# Mutating a minibinder against a MoaD/ThiS family protein

A phenylalanine sits in the tail of the target, just after a pair of prolines and shortly before the terminal glycines. The target is a MoaD/ThiS family protein from Euzebya, and an 88-residue helical minibinder was modelled against this tail and the neighbouring surface.

Target sequence: MDTPVVTVKLFAALRDAAGTGEVSVAAPTTLPTLLQELSERFGQRFADRLRVAAVMVDGMPTDPESERPVPAGAEVALLPPFAGG

Starting binder: DSEEEESLEEDEFRIVRRLGKRFSENPEEARAFLRNIDRFVESDDADIDEADLRFLIEILREFRKHVTDPELREMADRLIRKLEEKLQ

Here is the predicted structure of the unmutated complex.
Amino acid sequence: MDTPVVTVKLFAALRDAAGTGEVSVAAPTTLPTLLQELSERFGQRFADRLRVAAVMVDGMPTDPESERPVPAGAEVALLPPFAGG
Amino acid sequence: DSEEEESLEEDEFRIVRRLGKRFSENPEEARAFLRNIDRFVESDDADIDEADLRFLIEILREFRKHVTDPELREMADRLIRKLEEKLQ
């Protein structure tokens, strides 16, 4: 039985900065909490790239500042900037 | 061994295909995607990571494979050229 987690997929510059294409974070969470945790885990260079990253939750483009809960079993993808406004 | 690396490359391929197809099937989303890339390319003279440039080019190529609208295809082609110029 799996620990309740959100799976985070890292692509492109974020993948390179983290040294991996996939990590887990505790669930439930929110995007701001999740992004802060990843920034602390992978450091300033990764955090700088996160500021411009596009975010998808379960395949749906999502505002990274959304307070919407991200439940266990969700997949968050962090992608190159193609959404901004 | 190298299976994790294959999986990661396969994950990138899958997401590129998924995004390209999604945009081809959703015209409003496609226009927003293309507009945002255009703004990003035009307004950002700063360093863009090469990995991000390559990823965006791949999404645009996948998008173009599935799209028949000539305006959207032309926009995608123009953006691919702009992104490729930044790789130089």

Every structure and every verdict on binding here came from computation, not experiment. Each variant was made from, and compared with, the template, meaning the best design up to that point. All mutations were in the binder.

## F33Y

Binder F33, on helix 2, rested against target F82, the tail phenylalanine. Changing it to tyrosine was predicted to be neutral, and the template was kept. Y33 still met target F82, suggesting room for the added hydroxyl but no net benefit from it.

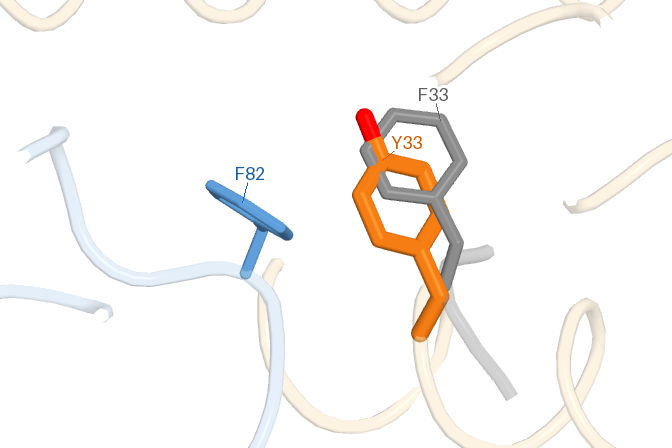
F33Y beside target F82, with the old side chain in gray, the new one in orange and target residues in blue. Here and below, any dashes link polar atoms that lie close in one sampled model; the text goes by what most predictions agree on, which may be fewer bonds.

## D52Q

Binder D52, on helix 3, hydrogen-bonded to the backbone of target A13 and lay against target P80. With glutamine there, predicted affinity fell sharply. The model could not place the binder reliably. A backbone partner has little freedom to adjust, so the longer side chain may have overshot it.

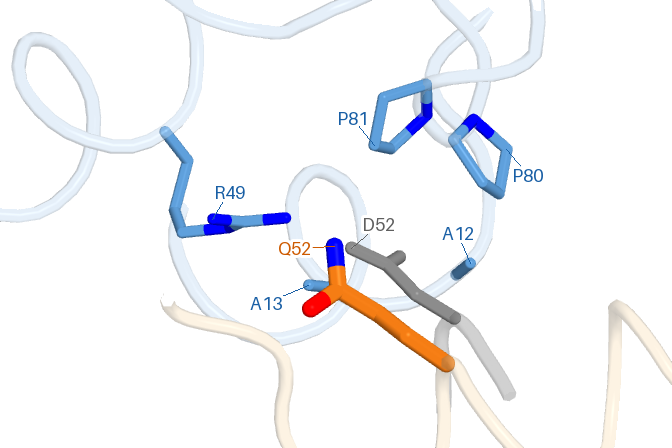
D52Q laid onto the template's pose, near target A12, A13, R49 and P80.

## L19M

On helix 1, binder L19 touched target M56 and F82. Methionine left predicted affinity about level and was not adopted. It reached the same partners, as might be expected of a flexible hydrophobic residue of similar size.

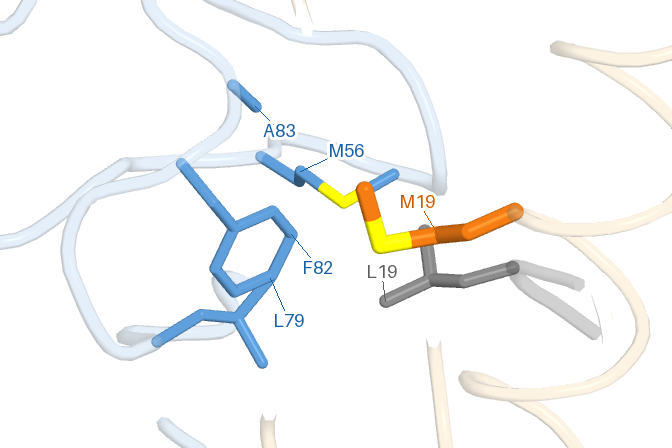
L19M with target M56, L79, F82 and A83.

## L8M and R18K

Also on helix 1, binder L8 leaned on target R15, while binder R18 had no regular partner. The double mutant was about as likely to bind, by the model, and the template stayed. M8 lost steady contact and K18 only grazed target G59, so the leucine's contact seemed dispensable.

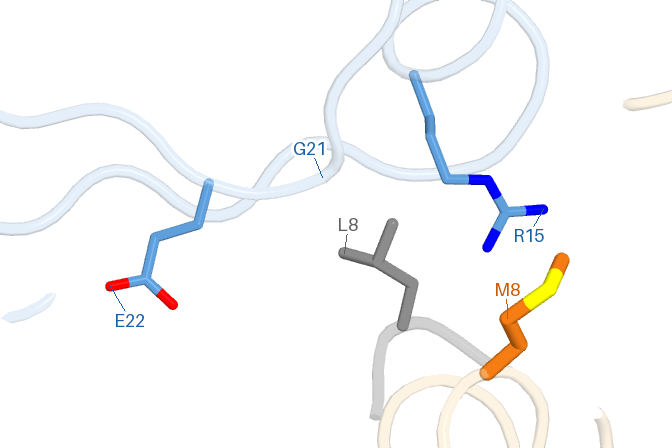
L8M near target R15, G21 and E22.

## E29Q, F33M and F55E

In the binder, E29 brushed target P61, F33 met target F82, and F55 on helix 3 lay across target F11, A12, L79 and P80. Together, the mutations were predicted to be strongly deleterious. No trustworthy pose emerged. F55E was a plausible cause, since burying a charge among nonpolar groups is costly, but it was not tested alone.

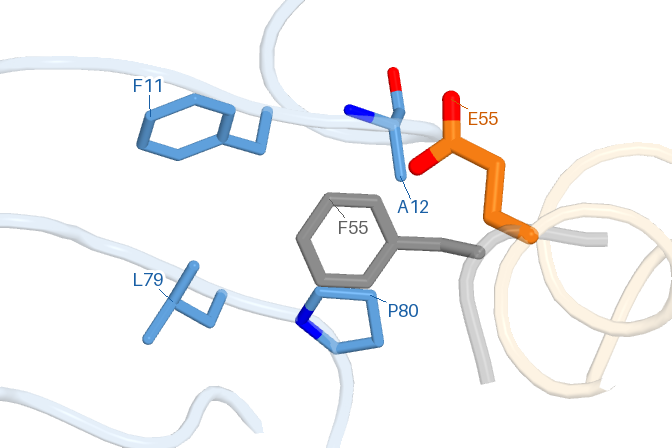
F55E superimposed on the template's pose, with target F11, A12, L79 and P80.

## L56Y

Binder L56, on helix 3, contacted target P80. Tyrosine was predicted to improve binding, and this variant became the template. Y56 covered target P80 and P81 and hydrogen-bonded to the P81 backbone. Aromatic rings sit well against prolines, and the hydroxyl probably helped by adding a polar anchor.

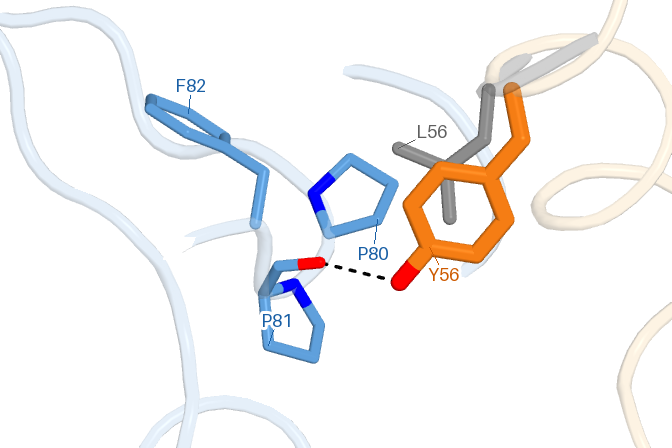
L56Y beside target P80, P81 and F82.

## L19W, R22T and F55I

Binder L19 touched target M56 and F82, binder R22 lay along target P61, and binder F55 covered the patch around target F11. This variant was far less likely to bind, by the model. Its pose was uncertain. Tryptophan may have crowded its site, or isoleucine may have fitted the patch poorly; neither effect could be separated from that of R22T.

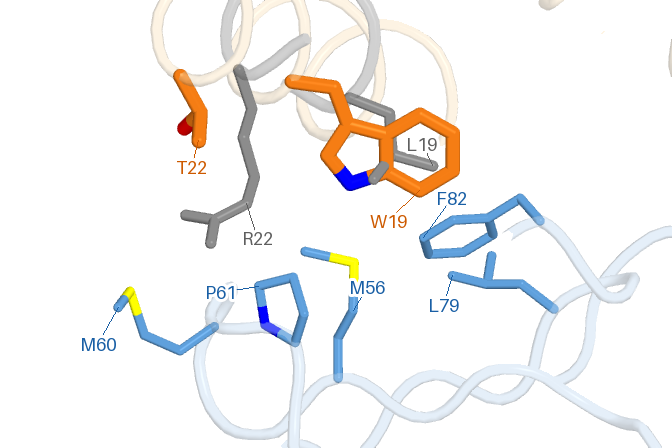
L19W and R22T laid onto the template's pose, near target M56, P61 and F82.

## E12D and I15M

On the template's helix 1, E12 only skimmed target F11 and R15, while I15 nestled against target F11, M56 and L79. Predicted affinity rose, and both mutations were carried forward. D12 formed a salt bridge with target R15, and M15 kept the isoleucine's partners. The shorter acid may have positioned its charge better, though methionine's flexibility could also have helped.

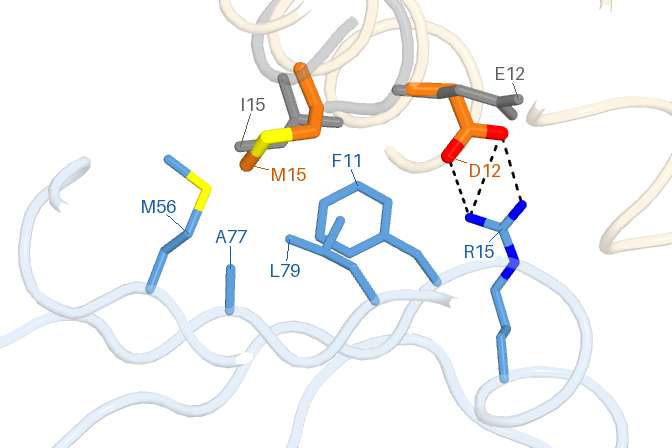
E12D and I15M with target F11, R15, M56 and L79.

## M15L, R39Y and F55V

Binder M15 contacted target F11, M56 and L79, and binder R39 on helix 2 hydrogen-bonded to the target G84 backbone. Binder F55 spanned its usual patch and also reached target F82. The combination was predicted to impair binding severely. With no dependable pose, contacts could not explain why, although valine would offer much less surface than phenylalanine.

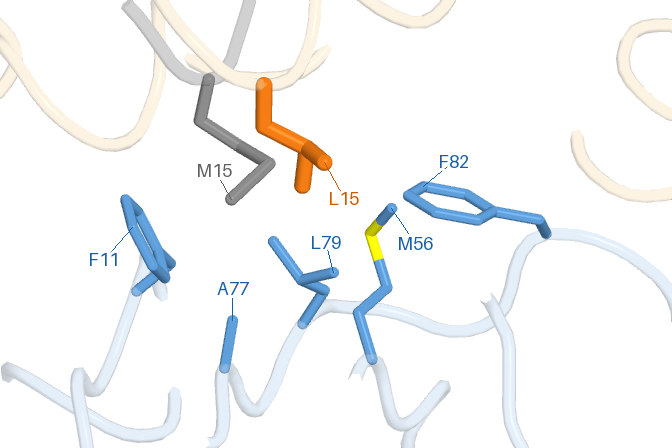
M15L overlaid on the template's pose, with target F11, M56, A77 and L79.

## R22N and A51T

Binder R22 rested on target P61, and binder A51, on helix 3, on target A12. Predicted affinity dropped steeply for this pair. T51 kept its contact and added a hydrogen bond to target D16, but N22 had no steady partner, and binder L8 and D11 lost packing. The branched threonine, the missing arginine or both may have unsettled helix 1.

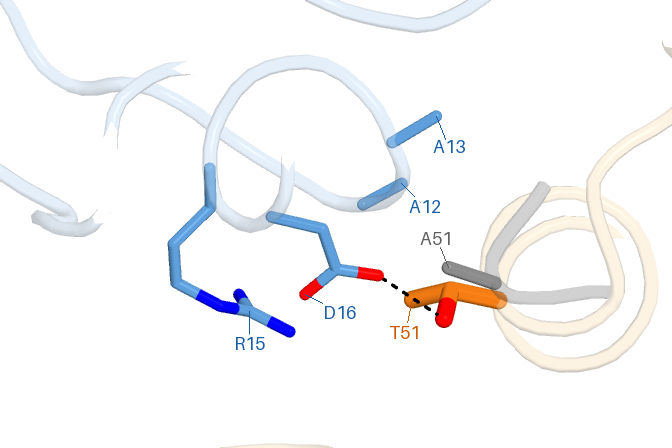
A51T near target A12, A13, R15 and D16.

## D11E

Binder D11, on helix 1, formed a salt bridge with target K9, touched target F11 and lay near the like-charged target E22. Lengthening it to glutamate was predicted to diminish binding. The salt bridge and the nearby like charge remained, but the F11 contact disappeared. Because the charge was unchanged, the extra reach was the likely problem.

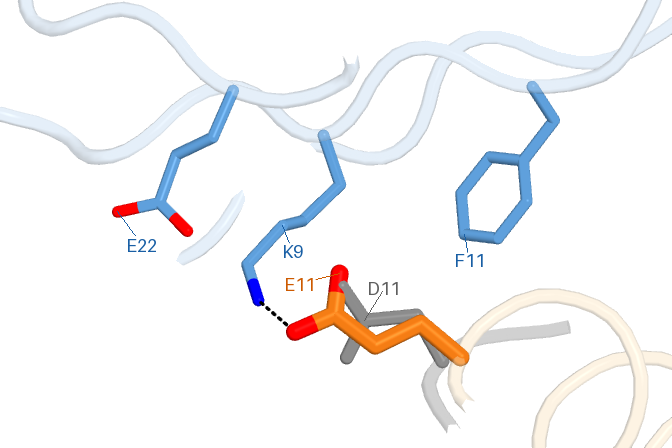
D11E with target K9, F11 and E22.

## L19M and N36P

Binder L19 sat against target M56 and F82. Binder N36, on helix 2, touched target F82 and A83 and hydrogen-bonded to the target P81 backbone. The model judged this variant much less likely to bind. The pose shifted, with M19 retaining only target M56 and P36 only target F82. Since L19M had been neutral earlier, suspicion fell on proline, which distorts helices and cannot donate a hydrogen bond.

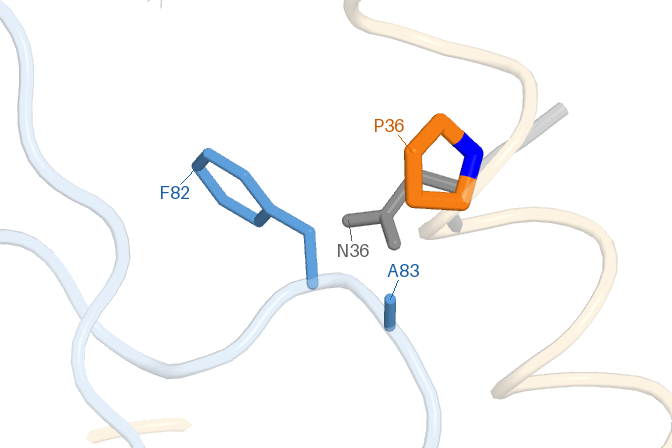
N36P near target F82 and A83, with the old binder laid onto the new pose.

## D12F and F55Q

Binder D12 paired with target R15, while binder F55 lay on target F11, A12, L79, P80 and F82. A large fall in predicted affinity followed these mutations. The model found no convincing arrangement, perhaps because the variant both removed a charge pair and put a polar amide on a hydrophobic patch.

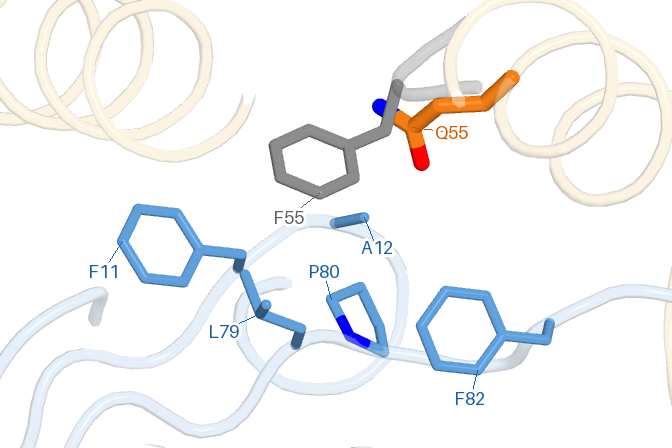
F55Q with target F11, A12, L79, P80 and F82.

## F13K, L19V and E25R

Neither binder F13, on helix 1, nor binder E25, in the following loop, had a steady target contact; binder L19 touched target M56 and F82. The trio was predicted to boost binding and became the template. K13 and R25 also lacked steady contacts, while V19 kept the leucine's partners. Binder R18, F23 and I37 gained packing on target M56, P61 and F82, respectively. The smaller valine may have let them settle closer, but the added positive charges could also have contributed.

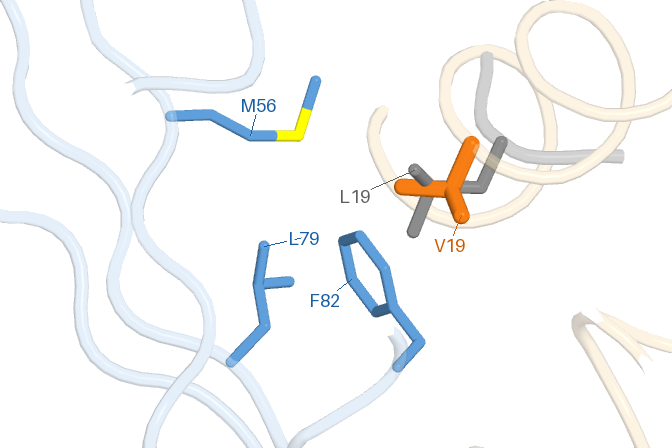
L19V beside target M56, L79 and F82.

## S7Y and D11E

On helix 1, binder S7 had no lasting contact, while binder D11 still engaged target K9 and F11. The pair was predicted to be deleterious. Y7 found no partner. E11 kept the aspartate's contacts but approached the acidic target E75, which lost its salt bridge to binder R14. Taken with the earlier D11E result, this suggested that the shorter acid fitted better.

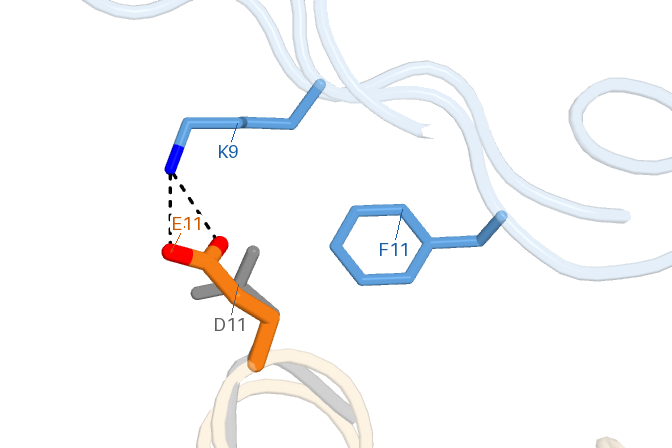
D11E beside target K9 and F11.

## R39V and F55V

Binder R39 now only brushed target G84 and G85, whereas binder F55 covered target F11, A12, L79 and P80. Valines at both positions were predicted to diminish binding greatly. V39 had no steady contact, and V55 reached only target A12 and P80. Uncovering target F11 and L79 was the likelier cause, in line with the other F55 replacements, though each came with additional mutations.

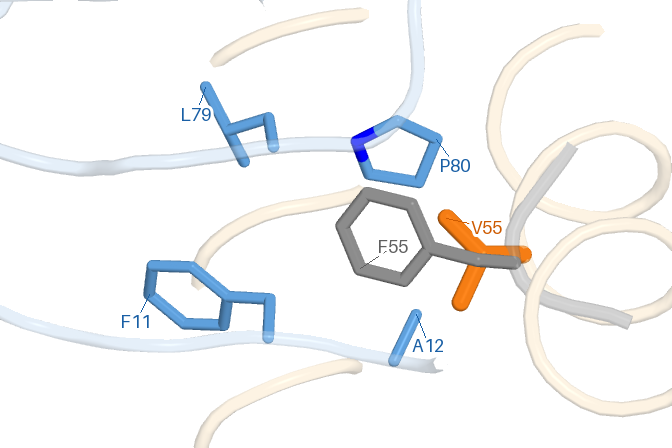
F55V with target F11, A12, L79 and P80.

## A51S and D52N

Binder A51 touched target A12, and binder D52 met target P80 and hydrogen-bonded to the target A13 backbone. Predicted affinity was essentially unchanged, so the template was retained. S51 added a hydrogen bond to target D16, and N52 reproduced the aspartate's contacts. Set beside D52Q, this implied that length mattered more than charge at position 52, although serine could have masked a loss.

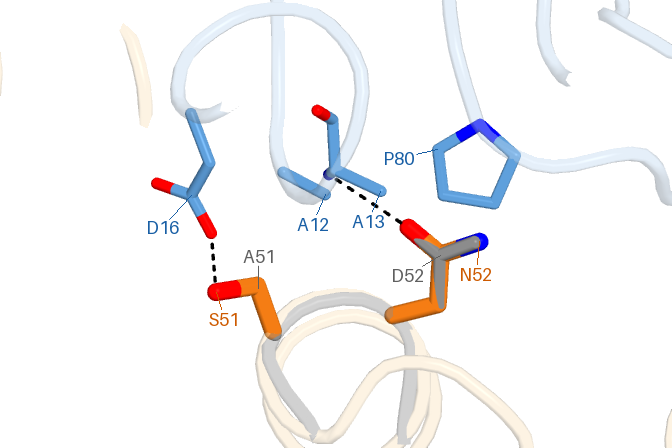
A51S and D52N with target A12, A13, D16 and P80.

## The final design and what the target wants

The best design carried E12D, F13K, I15M, L19V, E25R and L56Y. Its predicted affinity was far above that of the starting binder, and its interface was modelled with confidence.

Final binder: DSEEEESLEEDDKRMVRRVGKRFSRNPEEARAFLRNIDRFVESDDADIDEADLRFYIEILREFRKHVTDPELREMADRLIRKLEEKLQ

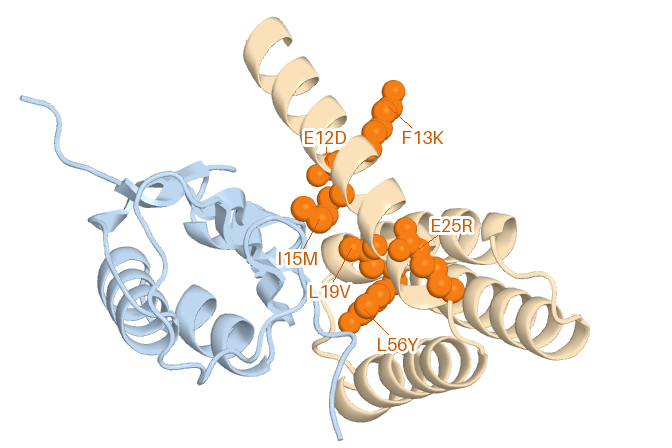
The final complex, with the target in pale blue, the binder in pale orange and side chains that differ from the start as orange spheres.

The predictions favored a hydrophobic centre: phenylalanine at binder position 55 over target F11, A12, L79 and P80, with tyrosine at 56 along the target's proline pair. They accommodated methionine at binder position 15 and a modest nonpolar side chain at 19, while binder F23, F33, I37 and F40 gathered around target F82.

Around that centre, they favored short polar side chains: aspartates at binder positions 11 and 12 facing target K9 and R15, and aspartate or asparagine at 52 for the target A13 backbone. Binder R14 added a salt bridge to target E75, and binder D49 paired with target R45 and R49.

The predictions argued most directly against lengthening binder residues 11 and 52. On the evidence of combined mutations, they also discouraged replacing binder F55, placing tryptophan at 19 or proline at 36, and pairing R22N with A51T.